# Mutating an antibody Fv against an Algoriphagus Schlafen AlbA-2 domain-containing protein

Target sequence: MNKHNIEKFDEEFIKKVLKSEEGISLDFKLKVSSKEKIARTISALANTKGGIIVVGISDQKKITGIDPNEEMYMIQDANDKFCIPPANIDFETIKWIDEAPAYNEPSEKFILKAMIHPSKQEIKSPDKNGILKVYRRVNDQSTSTI

Starting Fv: VH: EVQLQQSGPVLVKPGASVKISCKASGYTFTDYLMHWVRQSNGKSLEWIGRINTYSGAASYKHNFKDKASLTVDKSSSTAYMELHSLTSEDSAVYYCARLPLDYWGQGTTLTVSS VL: QAVVTQESALTTSPGETVTLTCRSSTGAGVSSYGVNWVQEKPDHLFTGLIAGTSNRLPGVPARFSGSLIGDKAALTITGAQTEDEAIYFCALNHDGVTVFGGGTKLTVL

Folding the sequences together gives this model.
């Protein structure tokens, strides 16, 4: 672990994120479903200016919630196994209260904020085809260079 | 000039453990992930796992999670595979191979015989 | 886990074009995977040919090419040579897991 996970309420952060678009320094994920894909995002953010991956928010800016320990493990494991060298990552768990939860849905929901530090050393990860590439952010996408 | 030089053949009894080495030269060891693969009966290949040579973090095929332990020594540019609780079914030729499977070691023959 | 199927054996002649195939048992087909092709020559001499379905690795002769044909990955040898007699394995890569096919013995007569 690069740093301890901090659990807190941060409604100001949530409001800011819900009004923000993905870009060079910000990426949204509903959940981490592929370690290789998230490793490419980690590589891209670290190789550009650093940034934040926010897990638990849909593309439509709906806060769905996630298990922050599971998502943190998935990101850290992806970094350790697929990024060479691994990036430096810090985590925060953001608590959010849904005032109108769906039936059988909890009112307390969690979002994970993964803070990717910029890296002086190029960080590579495998592309879809298993070839190590240096990724960089171009607008809101993680794009490989040669 | 990329070379992966593996340790020599091993003959052991059932229940033993062995450690196979793979020394890399001709490239920067910590820039590439390393695969481990075995070949049984002279033809079939099984992927055992892969290790991040920088971090030391390893991934394993499900059926090898309790059989193999992958490590690295960055200072000697050497990858290792330790195989545990050996049986005759583990007799095979074992290879290291650099991602993306471009360069392979010469193989290490493991014979498990009572 | 996916089962990866290759022809067990193929025969060709020098100068001919031969295509080896590789398919997955999964419903998504091979297009969902990165596909590697590896050559095994006598005395356990393994060399990578293709990575990422179609990317020829450095030093590999131009007669080797990789592609997708329908639901299969293909290794094509255009103008086979006697030295191409070998066993060819494909490997499927998905989310950090690699699965090898059974290998195709290519005979060049």
């Amino acid at each position: 672990m690069n740093k301890h996970n901090i659990e807190k309420f941060d409604e100001e952060f949530i409001k800011k994120v819900l009004k923000s678009e993905e870009g060079i320094s910000l990426d949204f994920k509903l959940k981490v479903s592929s370690k290789e894909k998230i490793a490419r995002t980690i590589s891209a953010l670290a190789n550009t200016k650093g940034g934040i991956i926010v897990v638990g928010i849909s593309d439509q800016k709906k806060i769905t919630g996630i298990d922050p320990n599971e998502e943190m493990y998935m990101i850290q494991d992806a970094n350790d196994k697929f990024c060479i060298p691994p990036a430096n990552i810090d985590f925060e768990t953001i608590k959010w209260i849904d005032e109108a939860p769906a039936y059988n849905e909890p009112s307390e929901k969690f979002i994970l904020k993964a803070m990717i530090h910029p890296s002086k050393q190029e960080i590579k990860s495998p592309d879809k085809n298993g070839i190590l590439k240096v990724y960089r952010r171009v607008n809101d996408q993680s794009t490989s260079t040669i | 000039e990329v070379q992966l030089q593996q340790s020599g053949p091993v003959l052991v009894k059932p229940g033993a453990s062995v450690k196979i080495s793979c020394k890399a030269s001709g490239y920067t060891f910590t820039d590439y992930l390393m695969h481990w693969v075995r070949q049984s009966n002279g033809k079939s290949l099984e992927w055992i796992g892969r290790i991040n040579t920088y971090s030391g973090a390893a991934s394993y095929k499900h059926n090898f999670k309790d059989k193999a332990s992958l490590t690295v020594d960055k200072s000697s540019s050497t990858a290792y595979m330790e195989l545990h609780s050996l049986t005759s079914e583990d007799s095979a030729v074992y290879y290291c191979a650099r991602l993306p499977l471009d360069y392979w070691g010469q193989g290490t023959t493991l014979t498990v015989s009572s | 886990q996916a089962v990866v199927t290759q022809e067990s054996a193929l025969t060709t002649s020098p100068g001919e074009t031969v295509t080896l195939t590789c398919r997955s048992s999964t419903g998504a087909g091979v297009s969902s995977y990165g596909v590697n092709w590896v050559q095994e020559k006598p005395d356990h001499l393994f060399t990578g040919l293709i990575a990422g379905t179609s990317n020829r690795l450095p030093g590999v002769p131009a007669r080797f090419s990789g592609s997708l044909i329908g639901d299969k990955a293909a290794l094509t040898i255009t103008g086979a040579q006697t030295e191409d007699e070998a066993i060819y394995f494909c490997a499927l890569n998905h989310d950090g897991v690699t699965v090898f096919g059974g290998g195709t013995k290519l005979t060049v007569l």

Numbering is sequential along each chain. All structures and effects came from computational prediction, not measurement, and real binding may differ.

The site had three main patches. VH N52, Y54, S55 and A57 in CDR-H2 covered target D80 to P86, where a helix runs into a loop. VH L33 and L99 rested on the target's strand residue L132, and VL A51 and N55 on its neighbour I131. VL D95 and G96 in CDR-L3 met target S34 to E36.

## Trial 1: VH L33F and VL L57F

This pair improved predicted binding and became the parent sequence. In CDR-H1, VH F33 kept leucine's contacts with target I84 and L132 and added F82 and P126. VL 57 made no consistent contact in either form, so wider hydrophobic packing was a plausible cause, though neither mutation was tested alone.

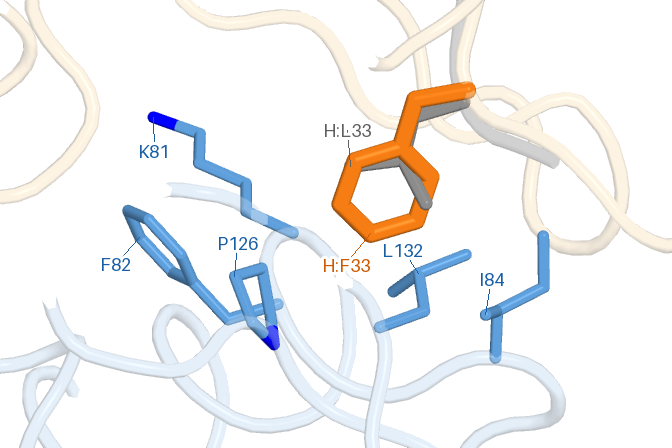
VH L33F, with the old side chain gray, the new one orange, and target F82, I84, P126 and L132 blue. The close-ups each come from a single predicted structure, whose polar contacts are dashed; the text goes by what most predictions agree on, which may be fewer bonds.

## Trial 2: VH N52D and VL G52Y

Predicted binding fell sharply with these mutations. VH N52 had hydrogen-bonded to the backbone of target D80 and C83, while VL G52 grazed target N129 and I131. The variant could not be placed reliably. Losing the amide's hydrogen-bond donor or crowding by tyrosine could have been responsible.

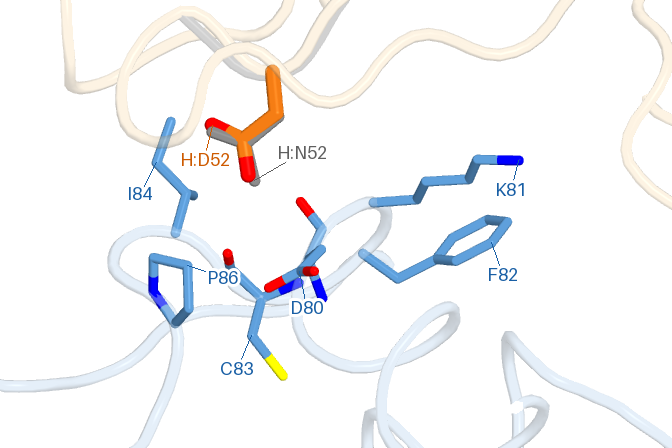
VH N52D, overlaid on the parent's pose beside target D80 to I84.

## Trial 3: VH A57S and VL D95N

The variant underperformed the parent sequence in silico. Like alanine, VH S57 lay against target D80 and K81. VL N95 kept the backbone hydrogen bond to target E36 and removed a negative charge beside it. These contacts did not explain the loss.

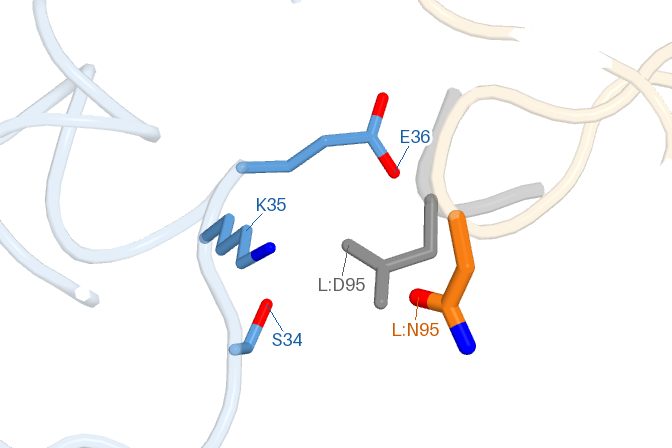
VL D95N with target S34, K35 and E36.

## Trial 4: VH G56L and VL D95G

Together these reduced predicted binding. VH 56 had no stable target contact before or after, and VL G95 preserved the backbone bond to target E36. Again, a pair that removed the apparent charge repulsion fared worse, for no evident reason.

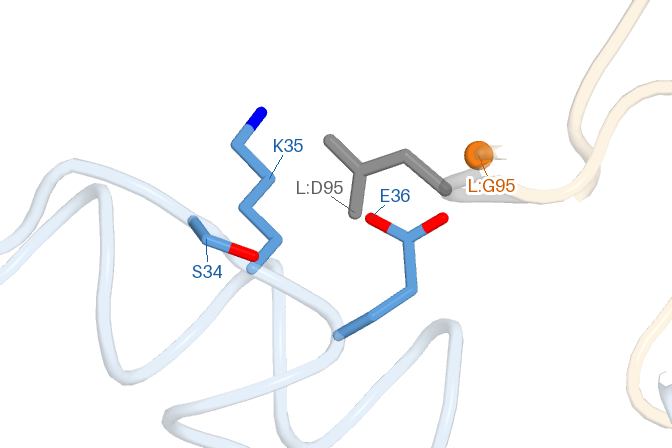
VL D95G beside target S34, K35 and E36.

## Trial 5: VH R50K and VL G34P

This combination underperformed by a wide margin in silico. In CDR-L1, VL G34 had formed a backbone-to-backbone hydrogen bond with target K128. Proline, which has no backbone NH, only rested against target K128 and N129. VH 50 lost a faint contact with target K81, and VL D95 its backbone bond to target E36, so several losses may have contributed.

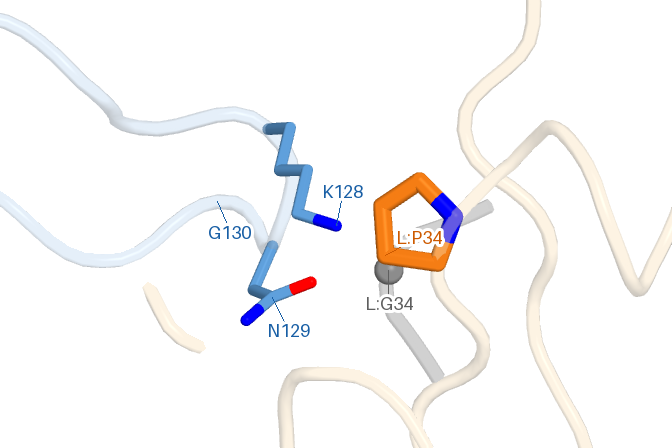
VL G34P with target K128, N129 and G130.

## Trial 6: VH N52E and VL T53Y

Predicted binding was greatly reduced, and the model gave no dependable complex. VL T53 had only brushed target N129. Like aspartate, a charged glutamate at VH 52 cannot donate hydrogen bonds to the backbone of target D80 and C83, which might explain both results, although each acid came with a new tyrosine.

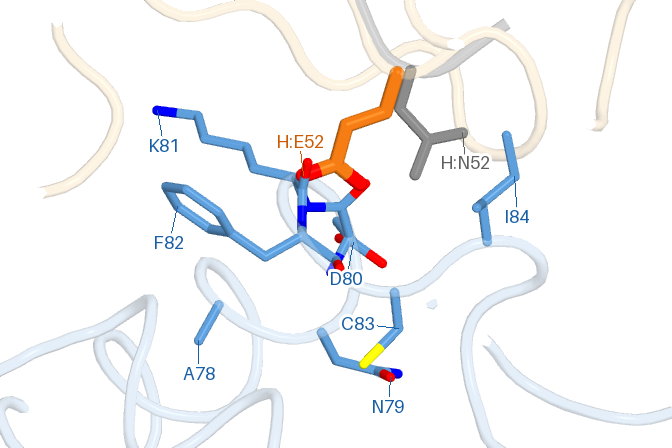
VH N52E, superimposed on the parent's pose near target D80 to I84.

## Trial 7: VH F33V and VL S31N

The pair fell far below the parent sequence in silico. VH F33 had contacted target F82, I84, P126 and L132, whereas VL S31 scarcely reached target K128. Valine may have been too short for that hydrophobic patch, but the variant's position was too uncertain to tell.

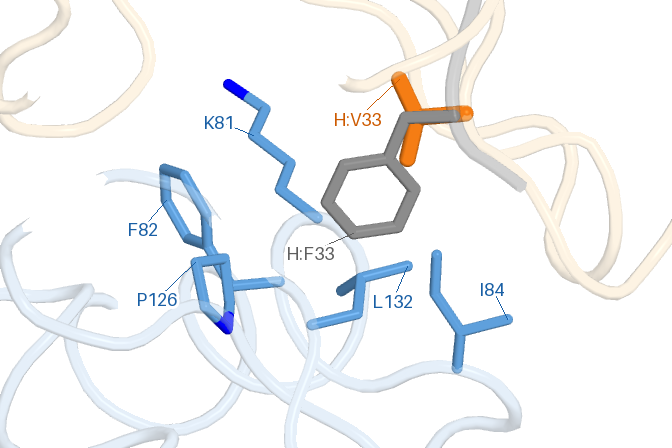
VH F33V among target F82, I84, P126 and L132.

## Trial 8: VH Y54R and VL D95E

These mutations lowered predicted binding. VH R54 still lay along target I84, P85 and P86, a nonpolar surface that probably suits an aromatic ring better than a charge. VL E95 lost the backbone bond to target E36 and hardly met it. Either change could have mattered.

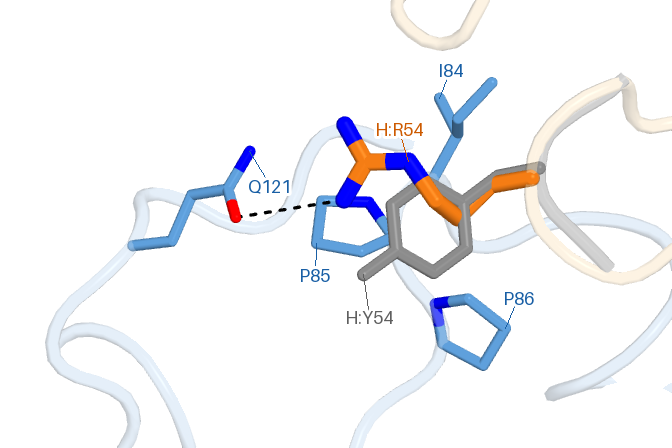
VH Y54R with target I84, P85, P86 and Q121.

## Trial 9: VL G34D

This single mutation underperformed in silico. As proline had, aspartate exchanged the backbone hydrogen bond to target K128 for packing against K128 and N129. New contacts from VH R50 to target F82 and VH L99 to target G130 did not compensate. Glycine probably allowed the two backbones to approach closely.

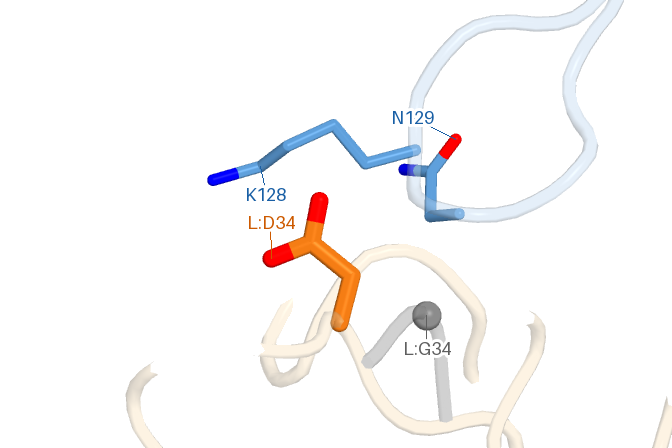
VL G34D next to target K128 and N129.

## Trial 10: VL N93R

Arginine outperformed asparagine in silico and was carried forward. VL N93 in CDR-L3 had only skimmed target K128 and N129. VL R93 formed a salt bridge with target E36, hydrogen-bonded to the backbone of target D127 and K128, and lay against N129 and G130. Its long, positive side chain linked two patches, apparently outweighing the loss of VL D95's backbone bond to target E36.

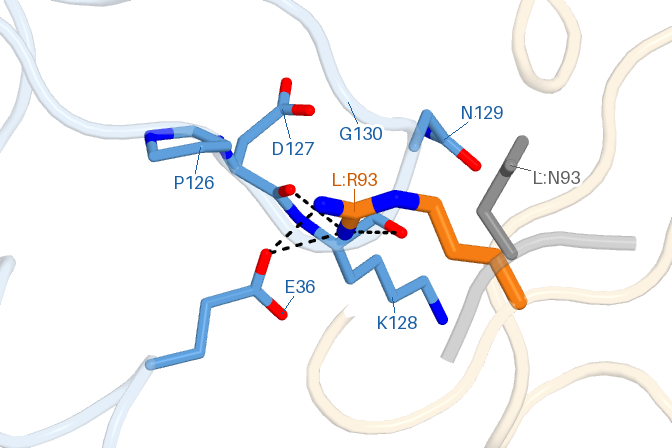
VL N93R with target E36 and P126 to G130.

## Trial 11: VL G52H and VL G96K

A large drop in predicted binding followed these substitutions. VL G52 had sat at the edge of target N129, and the backbone of VL G96 had bonded to target E36. No trustworthy pose emerged, perhaps because one or both positions lacked room for a large side chain.

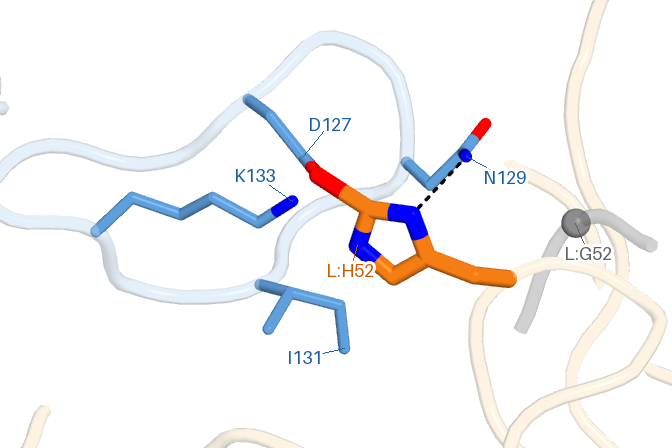
VL G52H near target D127, N129, I131 and K133.

## Trial 12: VL A51S and VL G96K

This variant underperformed heavily in silico. In the framework, VL S51 retained alanine's contact with target I131, but VL K96 lost the backbone bond to target E36. VH contacts with target K81, F82 and P126 also disappeared. Lysine, shared with the previous trial, was the likelier cause despite its complementary charge, though it was never tested alone.

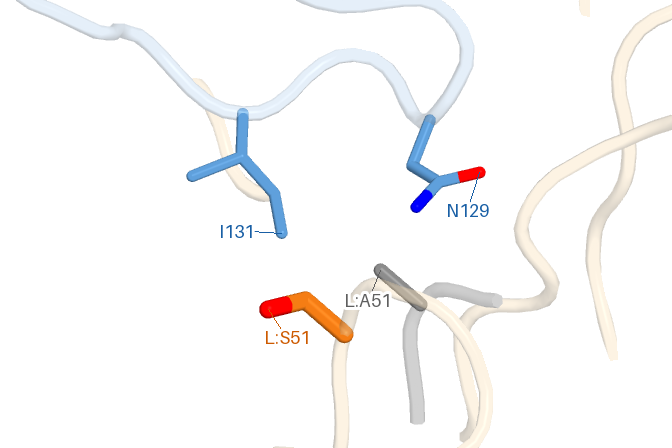
VL A51S beside target N129 and I131.

## Trial 13: VH Y32V and VH F33L

Predicted binding improved, and the pair entered the parent sequence. VH V32 settled against target L132, which tyrosine had only grazed. Restoring VH L33 kept target I84 and L132 but gave up F82 and P126. Valine's packing may have offset that loss, or leucine may have suited the altered interface; the trial did not separate them.

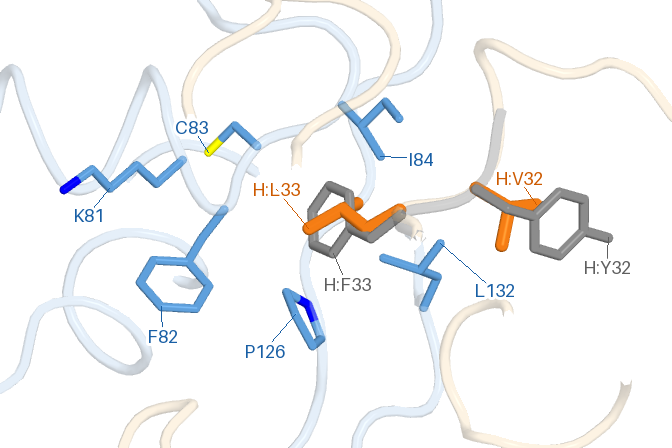
VH Y32V and F33L with target F82, I84, P126 and L132.

## Trial 14: VH V32Y and VL R93D

The parent sequence outperformed this variant in silico. VH Y32 kept the contact with target L132. VL D93 lost arginine's salt bridge and hydrogen bonds and put a negative charge near target E36, which probably accounted for the decline.

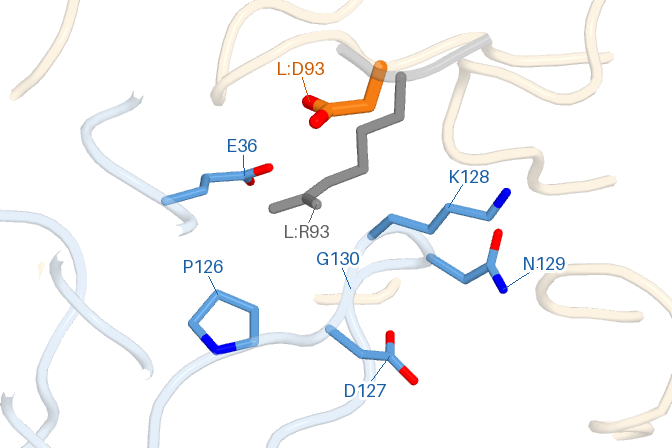
VL R93D with target E36 and P126 to G130.

## The final design

The best design came from trial 13: VH: EVQLQQSGPVLVKPGASVKISCKASGYTFTDVLMHWVRQSNGKSLEWIGRINTYSGAASYKHNFKDKASLTVDKSSSTAYMELHSLTSEDSAVYYCARLPLDYWGQGTTLTVSS VL: QAVVTQESALTTSPGETVTLTCRSSTGAGVSSYGVNWVQEKPDHLFTGLIAGTSNRFPGVPARFSGSLIGDKAALTITGAQTEDEAIYFCALRHDGVTVFGGGTKLTVL

It carried VH Y32V, VL L57F and VL N93R, with VH 33 back to leucine. It far outperformed the starting Fv in silico, and its interface was predicted with confidence.

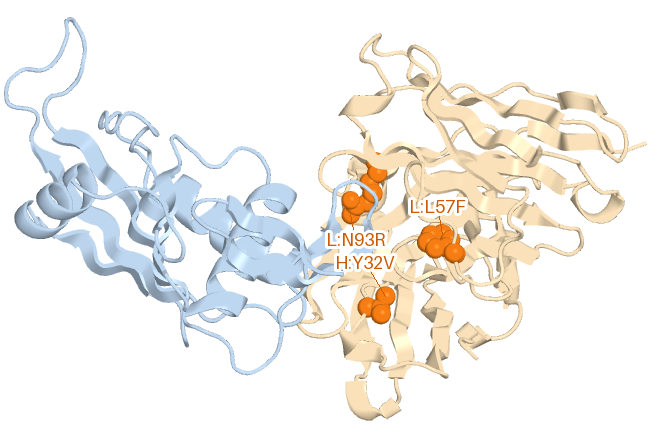
The final complex, with the target pale blue, the binder pale orange and side chains that differ from the start as orange spheres.

## What this target wants from a binder

The predictions most directly favored arginine at VL 93, joining target E36 to the backbone of target D127 and K128. Over target I84 and L132, they favored leucine or phenylalanine at VH 33, with leucine beside VH V32 in the best design. They also supported keeping the amide of VH N52 against the target backbone at D80 and C83, and the ring of VH Y54 on target I84 to P86, although that evidence came from paired mutations.

Glycine was preferred at VL 34 and, less certainly, at VL 52 and 96. Every pair that replaced VL D95 reduced predicted binding, so its closeness to target E36 was not reason enough to change it. The predictions argued against acids at VH 52 or VL 93, valine at VH 33, and bulky residues in place of those glycines.